The starting design was an antibody Fv, made of a heavy chain (HC) and a light chain (LC), set against the strands and loops of a DUF551 domain-containing protein from Pseudomonas. All structures and changes in binding described here were predicted by computation, and none was measured.

Target sequence: MSQWIKCSDRLPGDELDGMMVIVAVQHCRRGLIAEADIWRKGKRKGSFDFWSKATHWQPLPAPPDADELEQQAQHQGKAVKP

Starting design: VH: QVQLQESGPGLVKPSETLSLTCTVSGFIDSFDKFHWVRQAPGKGLEWLGVIDYDGDAEYNTPFTSRLTISVDTSKNQFSLKLSSVTAADTAVYYCARQESPSDTHWGQGTLVTVSS VL: EIVLTQSPDFQSVTPKEKVTITCRASQSLYNRLHWYQQKPDQSPKLLIKHASTLESGIPSRFSGSGSGTDFTLTINSLEAEDAATYYCQQGLYRPYTFGQGTKLEIK

Co-folded model of the target and the binder:
Amino acid sequence: MSQWIKCSDRLPGDELDGMMVIVAVQHCRRGLIAEADIWRKGKRKGSFDFWSKATHWQPLPAPPDADELEQQAQHQGKAVKP
Amino acid sequence: QVQLQESGPGLVKPSETLSLTCTVSGFIDSFDKFHWVRQAPGKGLEWLGVIDYDGDAEYNTPFTSRLTISVDTSKNQFSLKLSSVTAADTAVYYCARQESPSDTHWGQGTLVTVSS
Amino acid sequence: EIVLTQSPDFQSVTPKEKVTITCRASQSLYNRLHWYQQKPDQSPKLLIKHASTLESGIPSRFSGSGSGTDFTLTINSLEAEDAATYYCQQGLYRPYTFGQGTKLEIK
């Protein structure tokens, strides 16, 4: 079960600037929906790019198969650590 | 099929207010964003500002003292007023409707000439 | 304000050639960079969104790449109808900004 964070409790931090997150929105025609959006930092407060009235958010899940990506980087001779 | 139509006077005198309206056909979603962009003859594109359905507007910095964007949801219209115009404000003015984070549709544009 | 610098400003090209246009941003945009095509007396037309996603209805000869500060628009086999001015646009931070444009002409 995904864990939603209330925007009133905590917004994304600056480490998520320019990154996709999942937002929950009460849409006038579509009801309660979940959508991807970009989080962007601001001087005092960040914002969602399009879904400005989102009530909840969560990070995107990590991609699958992180071990395979690490093995591939090692075979390419790069010093990449997860 | 026209979804956005700019309208207003094509000629405006210096020092007066440039006034344009964009009429949107069809349903307006409460999350839609409406942008104004202009292009001086032979020049590039310049973003002027944006307004949402609730009337919250944001302006490009050089225009904050002269530019007002407004919305009339009962008429499916959003408007631009630019005060104290000079010849430098001569441009094609575009309205644009942003329907999602990645989907934006532009009007045909309207030329406004600032001249005596 | 984020400055976008395109290269080249102008290029005269022969049909069927591969064309590359670059856009460099004054700060990281991640992937929030879009490409527009504008023909004379027409409104801008979206080609590529989010650096590399082709807009519906755009021919596959167009492609985009890059992230961060360096972005490229590629036309793999130029057609005569591709003569236009091309703009990059950043959509991450307001005020949104455009590159100065790259004009392609057909020889």

Residues are numbered sequentially along each chain, not by an antibody scheme. In the starting pose, HC F31, K33, Q98 and P101 gathered around target F50. Nearby, HC D29 and D54 formed salt bridges with target R29 and K53, respectively. The light chain reached the acidic side of the site, where LC Y93 hydrogen-bonded to target D17 and LC Y96 to target D49.

## Round 1: HC K33Y

HC K33Y, in CDR-H1, ranked worse than the starting design and was dropped. The lysine had lain against target F50, hydrogen-bonding to its backbone and to target S52. The tyrosine variant could not be placed reliably, so a poor fit for the bulky ring is only a possible explanation.

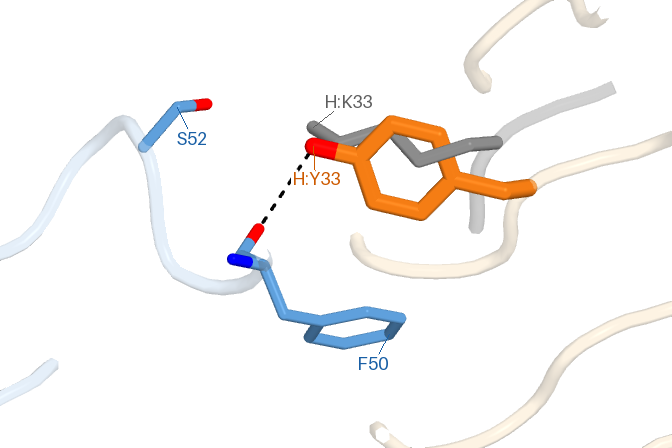
HC K33Y beside target F50 and S52, with the old side chain gray, the new one orange and target residues blue. Dashes in these pictures mark polar contacts in a single prediction; the text follows the consensus of the predictions, so the two can differ.

## Round 2: HC F27W and D29N

Together, HC F27W and D29N left the ranking about the same, and neither was kept. In CDR-H1, tryptophan extended the phenylalanine's contact with target R29 to C28, while asparagine gave up the aspartate's salt bridge to target R29 and hydrogen bond to H27. Elsewhere, HC E58 gained a salt bridge to target R40. Gains and losses may have cancelled.

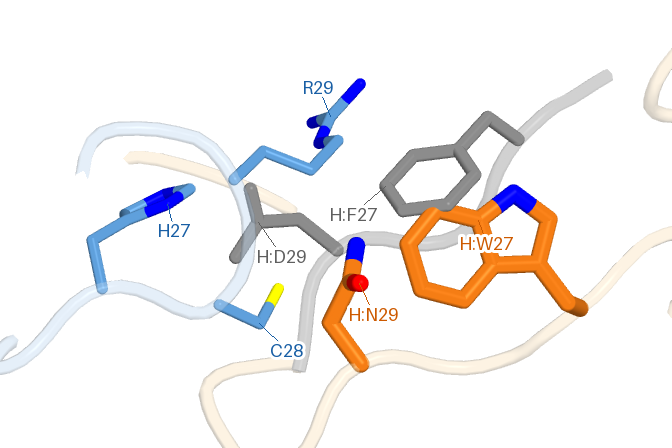
HC F27W and D29N with target H27, C28 and R29.

## Round 3: HC F31R

HC F31R was predicted to diminish binding and was discarded. This CDR-H1 phenylalanine had nestled among target V25, H27, F50, W51 and K53. Arginine kept part of that packing but brought a positive charge close to target R30. Repulsion plausibly outweighed a new salt bridge between HC D56 and target K53.

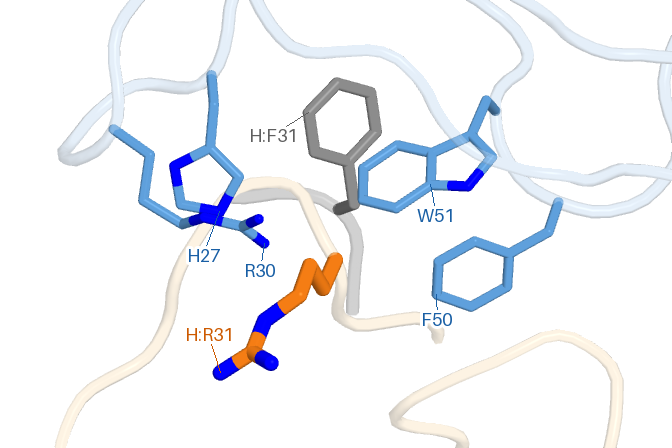
HC F31R near target H27, R30, F50 and W51, with the old binder laid onto the new pose.

## Round 4: HC F31L and LC R32Y

The pairing of HC F31L with LC R32Y was inferior by the score, so the starting design stayed. Leucine retained most of the phenylalanine's neighbours but lost target F50. In CDR-L1, the arginine had rested on target I38, whereas tyrosine only grazed target M20. Either loss could have mattered.

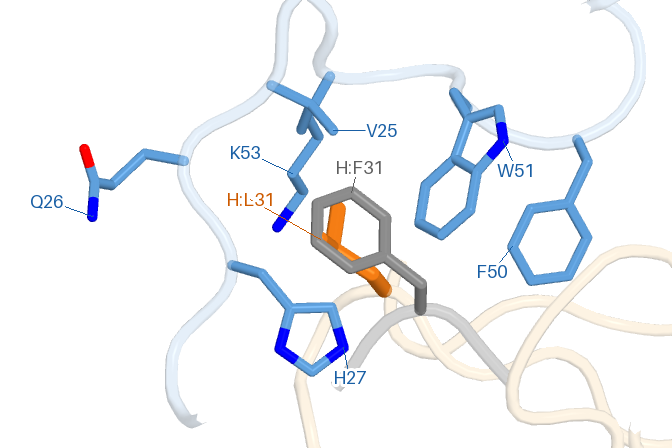
HC F31L among target V25, H27, F50, W51 and K53.

## Round 5: HC D29S and P101S

HC D29S with HC P101S ranked worse and was set aside. The aspartate had bonded to target H27 and R29, and the CDR-H3 proline had leaned on target F50. Serine offers neither the charge of one nor the rigidity of the other, but the modelled pose was too uncertain to show what had changed.

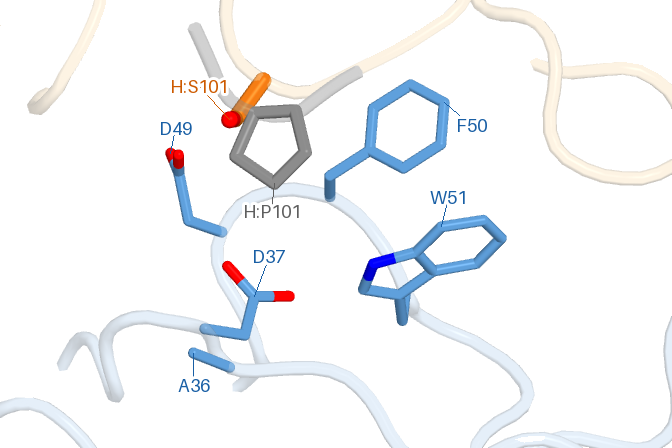
HC P101S with target A36, D37, D49, F50 and W51.

## Round 6: HC F27Q and F31D

HC F27Q and F31D together were predicted to boost binding, and this became the best design so far. Glutamine only brushed target R29, where phenylalanine had packed, and aspartate kept just target W51 from the broad contact at HC 31. Meanwhile, LC Y30 shifted onto target M20, and LC R94 gained a hydrogen bond to the backbone of target D49.

Reduced packing does not explain a gain. A negative charge may have suited the surroundings of target R30 and K53, consistent with the arginine result in round 3, but neither mutation can take sole credit.

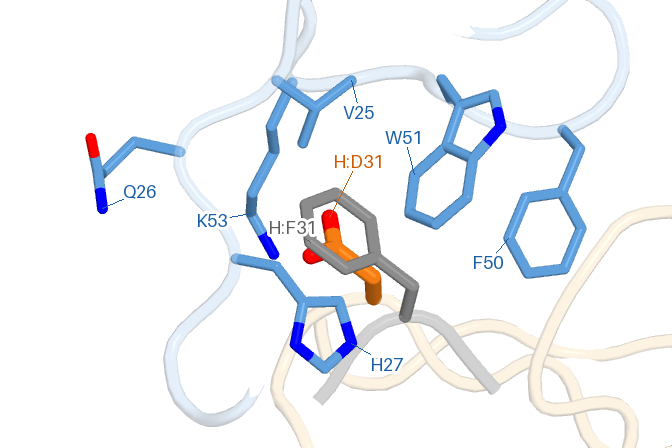
HC F31D among target V25, H27, F50, W51 and K53.

## Round 7: HC Q27L

HC Q27L ranked level with the best design so far, and glutamine stayed. Both side chains made only glancing contact with target R29, which suggests that a more hydrophobic residue had little to bury itself against here.

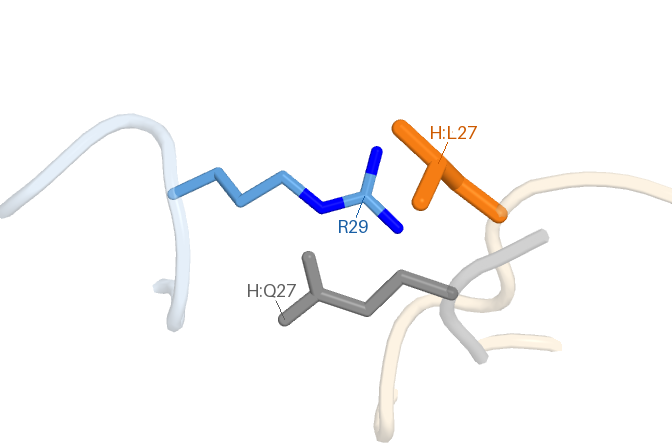
HC Q27L beside target R29.

## Round 8: HC K33M

Predicted binding was essentially unchanged by HC K33M, which was not adopted. Methionine preserved the packing on target F50 while losing the hydrogen bonds to its backbone and to target S52. Read alongside round 1, this suggests that a slender, flexible chain mattered more than the lysine's charged tip.

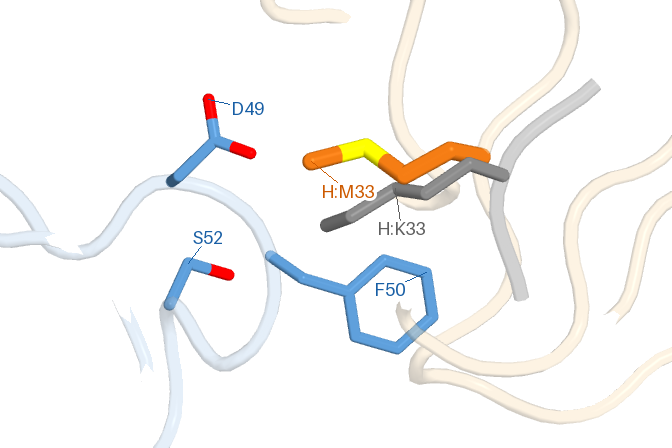
HC K33M with target D49, F50 and S52.

## Round 9: LC Y96P

LC Y96P, in CDR-L3, ranked worse and was rejected. The tyrosine's hydrogen bond to target D49 disappeared, and proline found no lasting contact. Neighbouring LC Y93 and R94 also lost their hydrogen bonds to target D17 and the D49 backbone. Proline restricts the backbone, so it may have disturbed the whole loop.

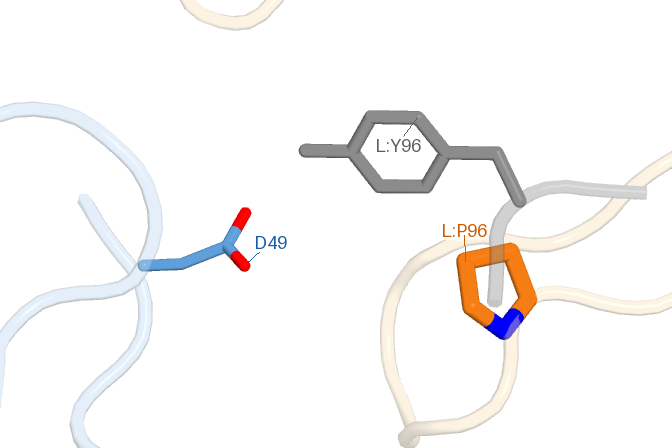
LC Y96P beside target D49.

## Round 10: HC P101I and LC Y30F

Combining HC P101I with LC Y30F was predicted to diminish binding, and both were dropped. Proline had sat against target F50 and W51, but isoleucine lay on target D37 and I38. In CDR-L1, the ring moved from target M20 to M19. Leaving the target's aromatic pair was a plausible cost, although the mutations' effects could not be separated.

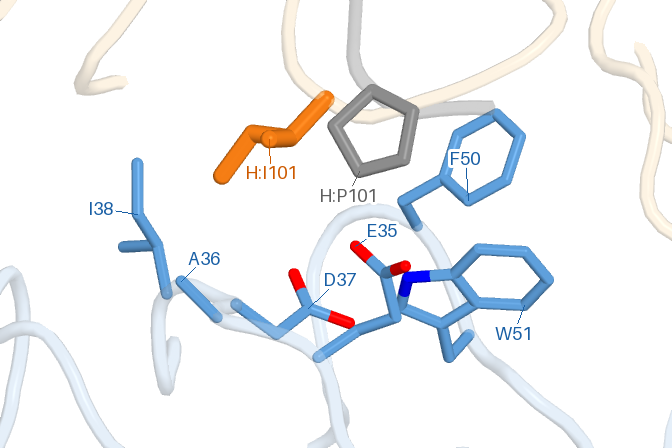
HC P101I with target D37, I38, F50 and W51.

## Round 11: LC Y93R

LC Y93R was superior by the score and was carried forward. The CDR-L3 tyrosine had hydrogen-bonded to target D17 and touched target G18 and R40. Arginine exchanged these contacts for a salt bridge with D17. Pairing opposite charges on this target loop appeared to be worth more than the ring's packing.

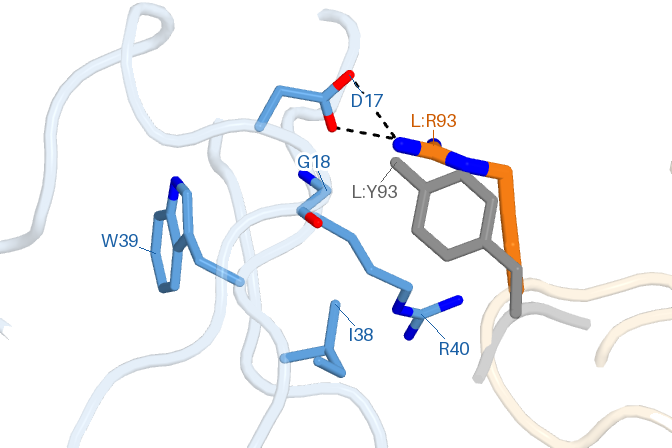
LC Y93R near target D17, G18 and R40.

## Round 12: LC Y96R

With LC Y96R the design ranked better, and the mutation joined the best design so far. The tyrosine's hydrogen bond to target D49 became a salt bridge, and HC D31 gained contact with target F50. Arginine can donate hydrogen bonds to a carboxylate while also complementing its charge, which probably explains the advantage.

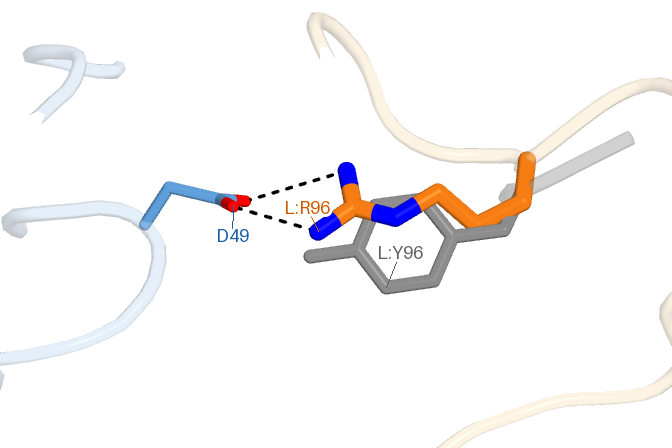
LC Y96R beside target D49.

## Round 13: HC E99M

HC E99M made no appreciable difference to the score and was left out. Glutamate and methionine alike only skimmed target F50. This CDR-H3 side chain seemed too little involved in the interface for its charge to matter.

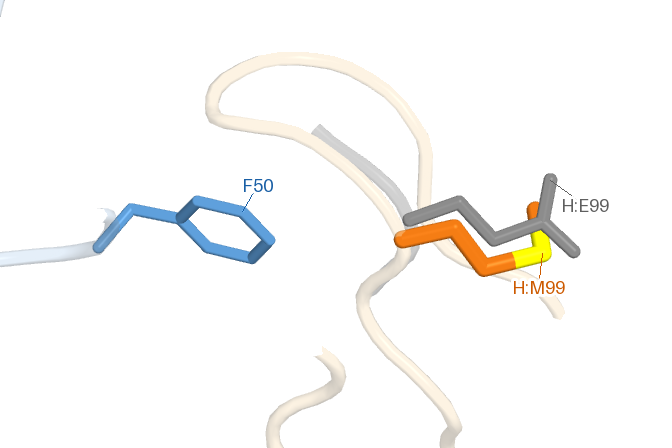
HC E99M beside target F50.

## Round 14: HC S100T

The ranking held steady with HC S100T, so serine remained. The CDR-H3 serine had been at the fringe of target F50, and threonine added only a faint contact with target R30. An extra methyl group apparently buried too little surface to register.

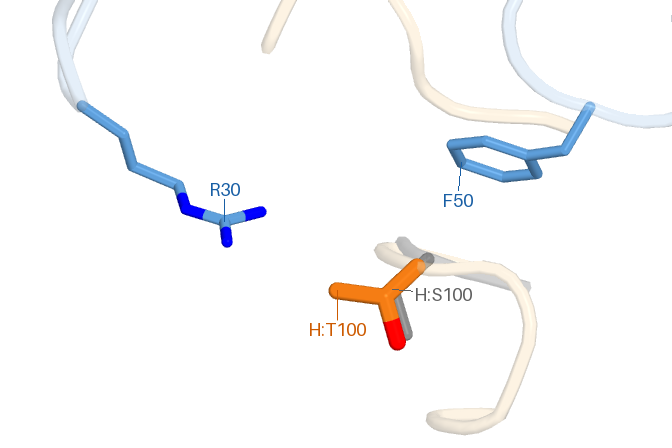
HC S100T with target R30 and F50.

## Round 15: HC P101L

HC P101L ranked far worse and was discarded. Leucine left the proline's partners, target F50 and W51, for target M20, D37, I38 and D49. LC Y30 and R32 lost their hydrogen bonds to the backbones of target M20 and A36, and LC Y30 came off target I38.

Serine and isoleucine at HC 101 had also appeared in lower-ranked designs, but this round isolated the position. Proline's compact, rigid ring probably fitted the aromatic pair while leaving room for the light chain.

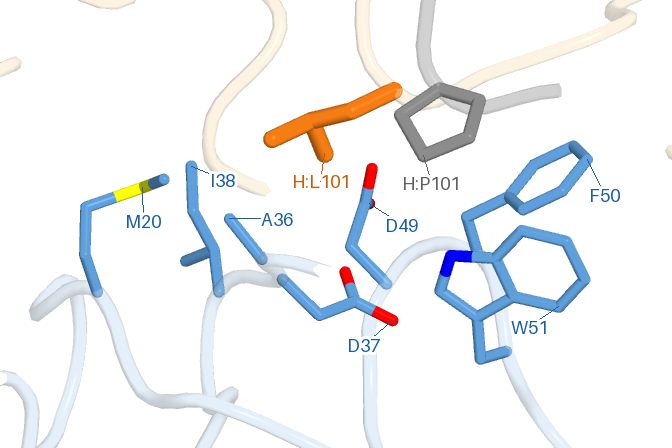
HC P101L among target M20, D37, I38, D49, F50 and W51.

## Round 16: LC R96N

LC R96N was inferior by the score, and arginine was retained. The salt bridge to target D49 vanished, and the short, neutral asparagine held no stable contact with the target. New packing of LC R32 on target M20 did not compensate. Both reach and charge seemed to count at LC 96.

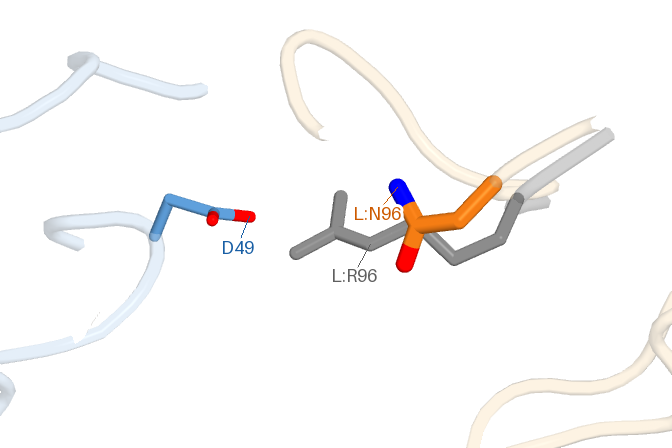
LC R96N beside target D49.

## Round 17: LC R32D and G91F

LC R32D together with LC G91F was predicted to diminish binding greatly, and neither was kept. The arginine's hydrogen bond to the backbone of target A36 was lost, leaving aspartate scarcely touching target I38. In CDR-L3, glycine had grazed target D49, and phenylalanine added only a slight contact with I38. LC Y30 also lost its backbone bond to target M20 and its packing on I38. An added acid near this acidic surface, crowding by the new ring, or both could have been responsible.

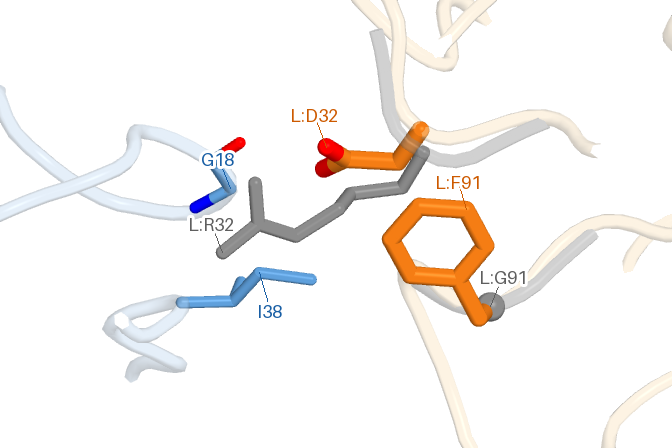
LC R32D and G91F near target G18 and I38, with the old binder laid onto the new pose.

## Round 18: HC S100F

HC S100F ranked about the same as the best design so far and was not taken up. Where serine had hardly reached target F50, phenylalanine packed against target H27, R30 and W51. HC D29 gained contact with target C28, but HC D31 lost target F50. The contacts do not clearly explain why the added packing brought no benefit.

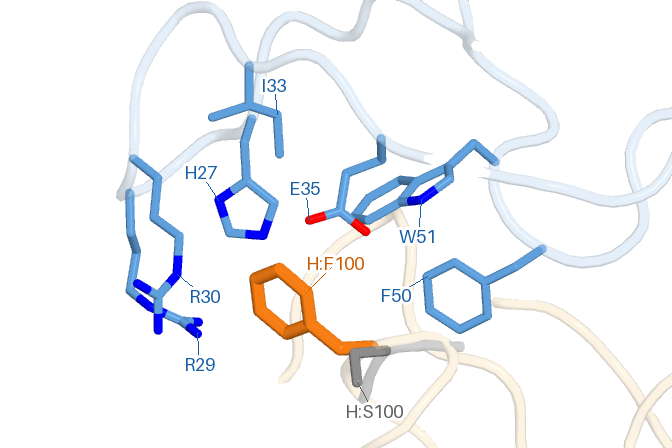
HC S100F among target H27, R30, F50 and W51.

## The final design and what the predictions favored

The overall best was the design from round 12, carrying HC F27Q and F31D with LC Y93R and Y96R. It ranked far better than the start, and its interface was predicted with confidence.

Final design: VH: QVQLQESGPGLVKPSETLSLTCTVSGQIDSDDKFHWVRQAPGKGLEWLGVIDYDGDAEYNTPFTSRLTISVDTSKNQFSLKLSSVTAADTAVYYCARQESPSDTHWGQGTLVTVSS VL: EIVLTQSPDFQSVTPKEKVTITCRASQSLYNRLHWYQQKPDQSPKLLIKHASTLESGIPSRFSGSGSGTDFTLTINSLEAEDAATYYCQQGLRRPRTFGQGTKLEIK

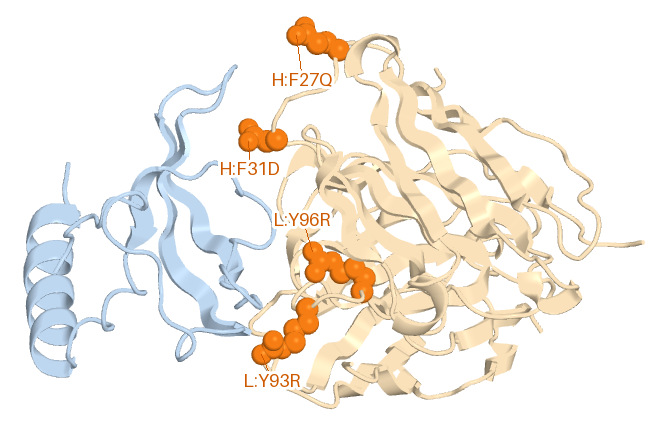
The final complex, with the target pale blue, the binder pale orange and side chains that differ from the start as orange spheres.

The predictions favored a binder that held the target's aromatic pair, F50 and W51, and matched the charges on either side. At the centre, this meant proline at HC 101 and a slender chain, lysine or methionine, at HC 33. On the acidic side, it meant arginines at LC 93 and 96 reaching target D17 and D49, with LC Y30 and R32 bonding to the backbone of the target's strands. Facing the basic residues, HC D29, D54 and E58 paired with target R29, K53 and R40, respectively, though none was tested alone. Aspartate at HC 31 was favored in company with glutamine at HC 27.

The substitutions tried singly at HC 27, 99 and 100 made little difference, and extra packing did not by itself ensure a better rank. The predictions argued against replacing HC P101, placing arginine at HC 31 or tyrosine at HC 33, shortening LC 96 so that it no longer reached target D49, and combining an acid at LC 32 with a bulky ring at LC 91.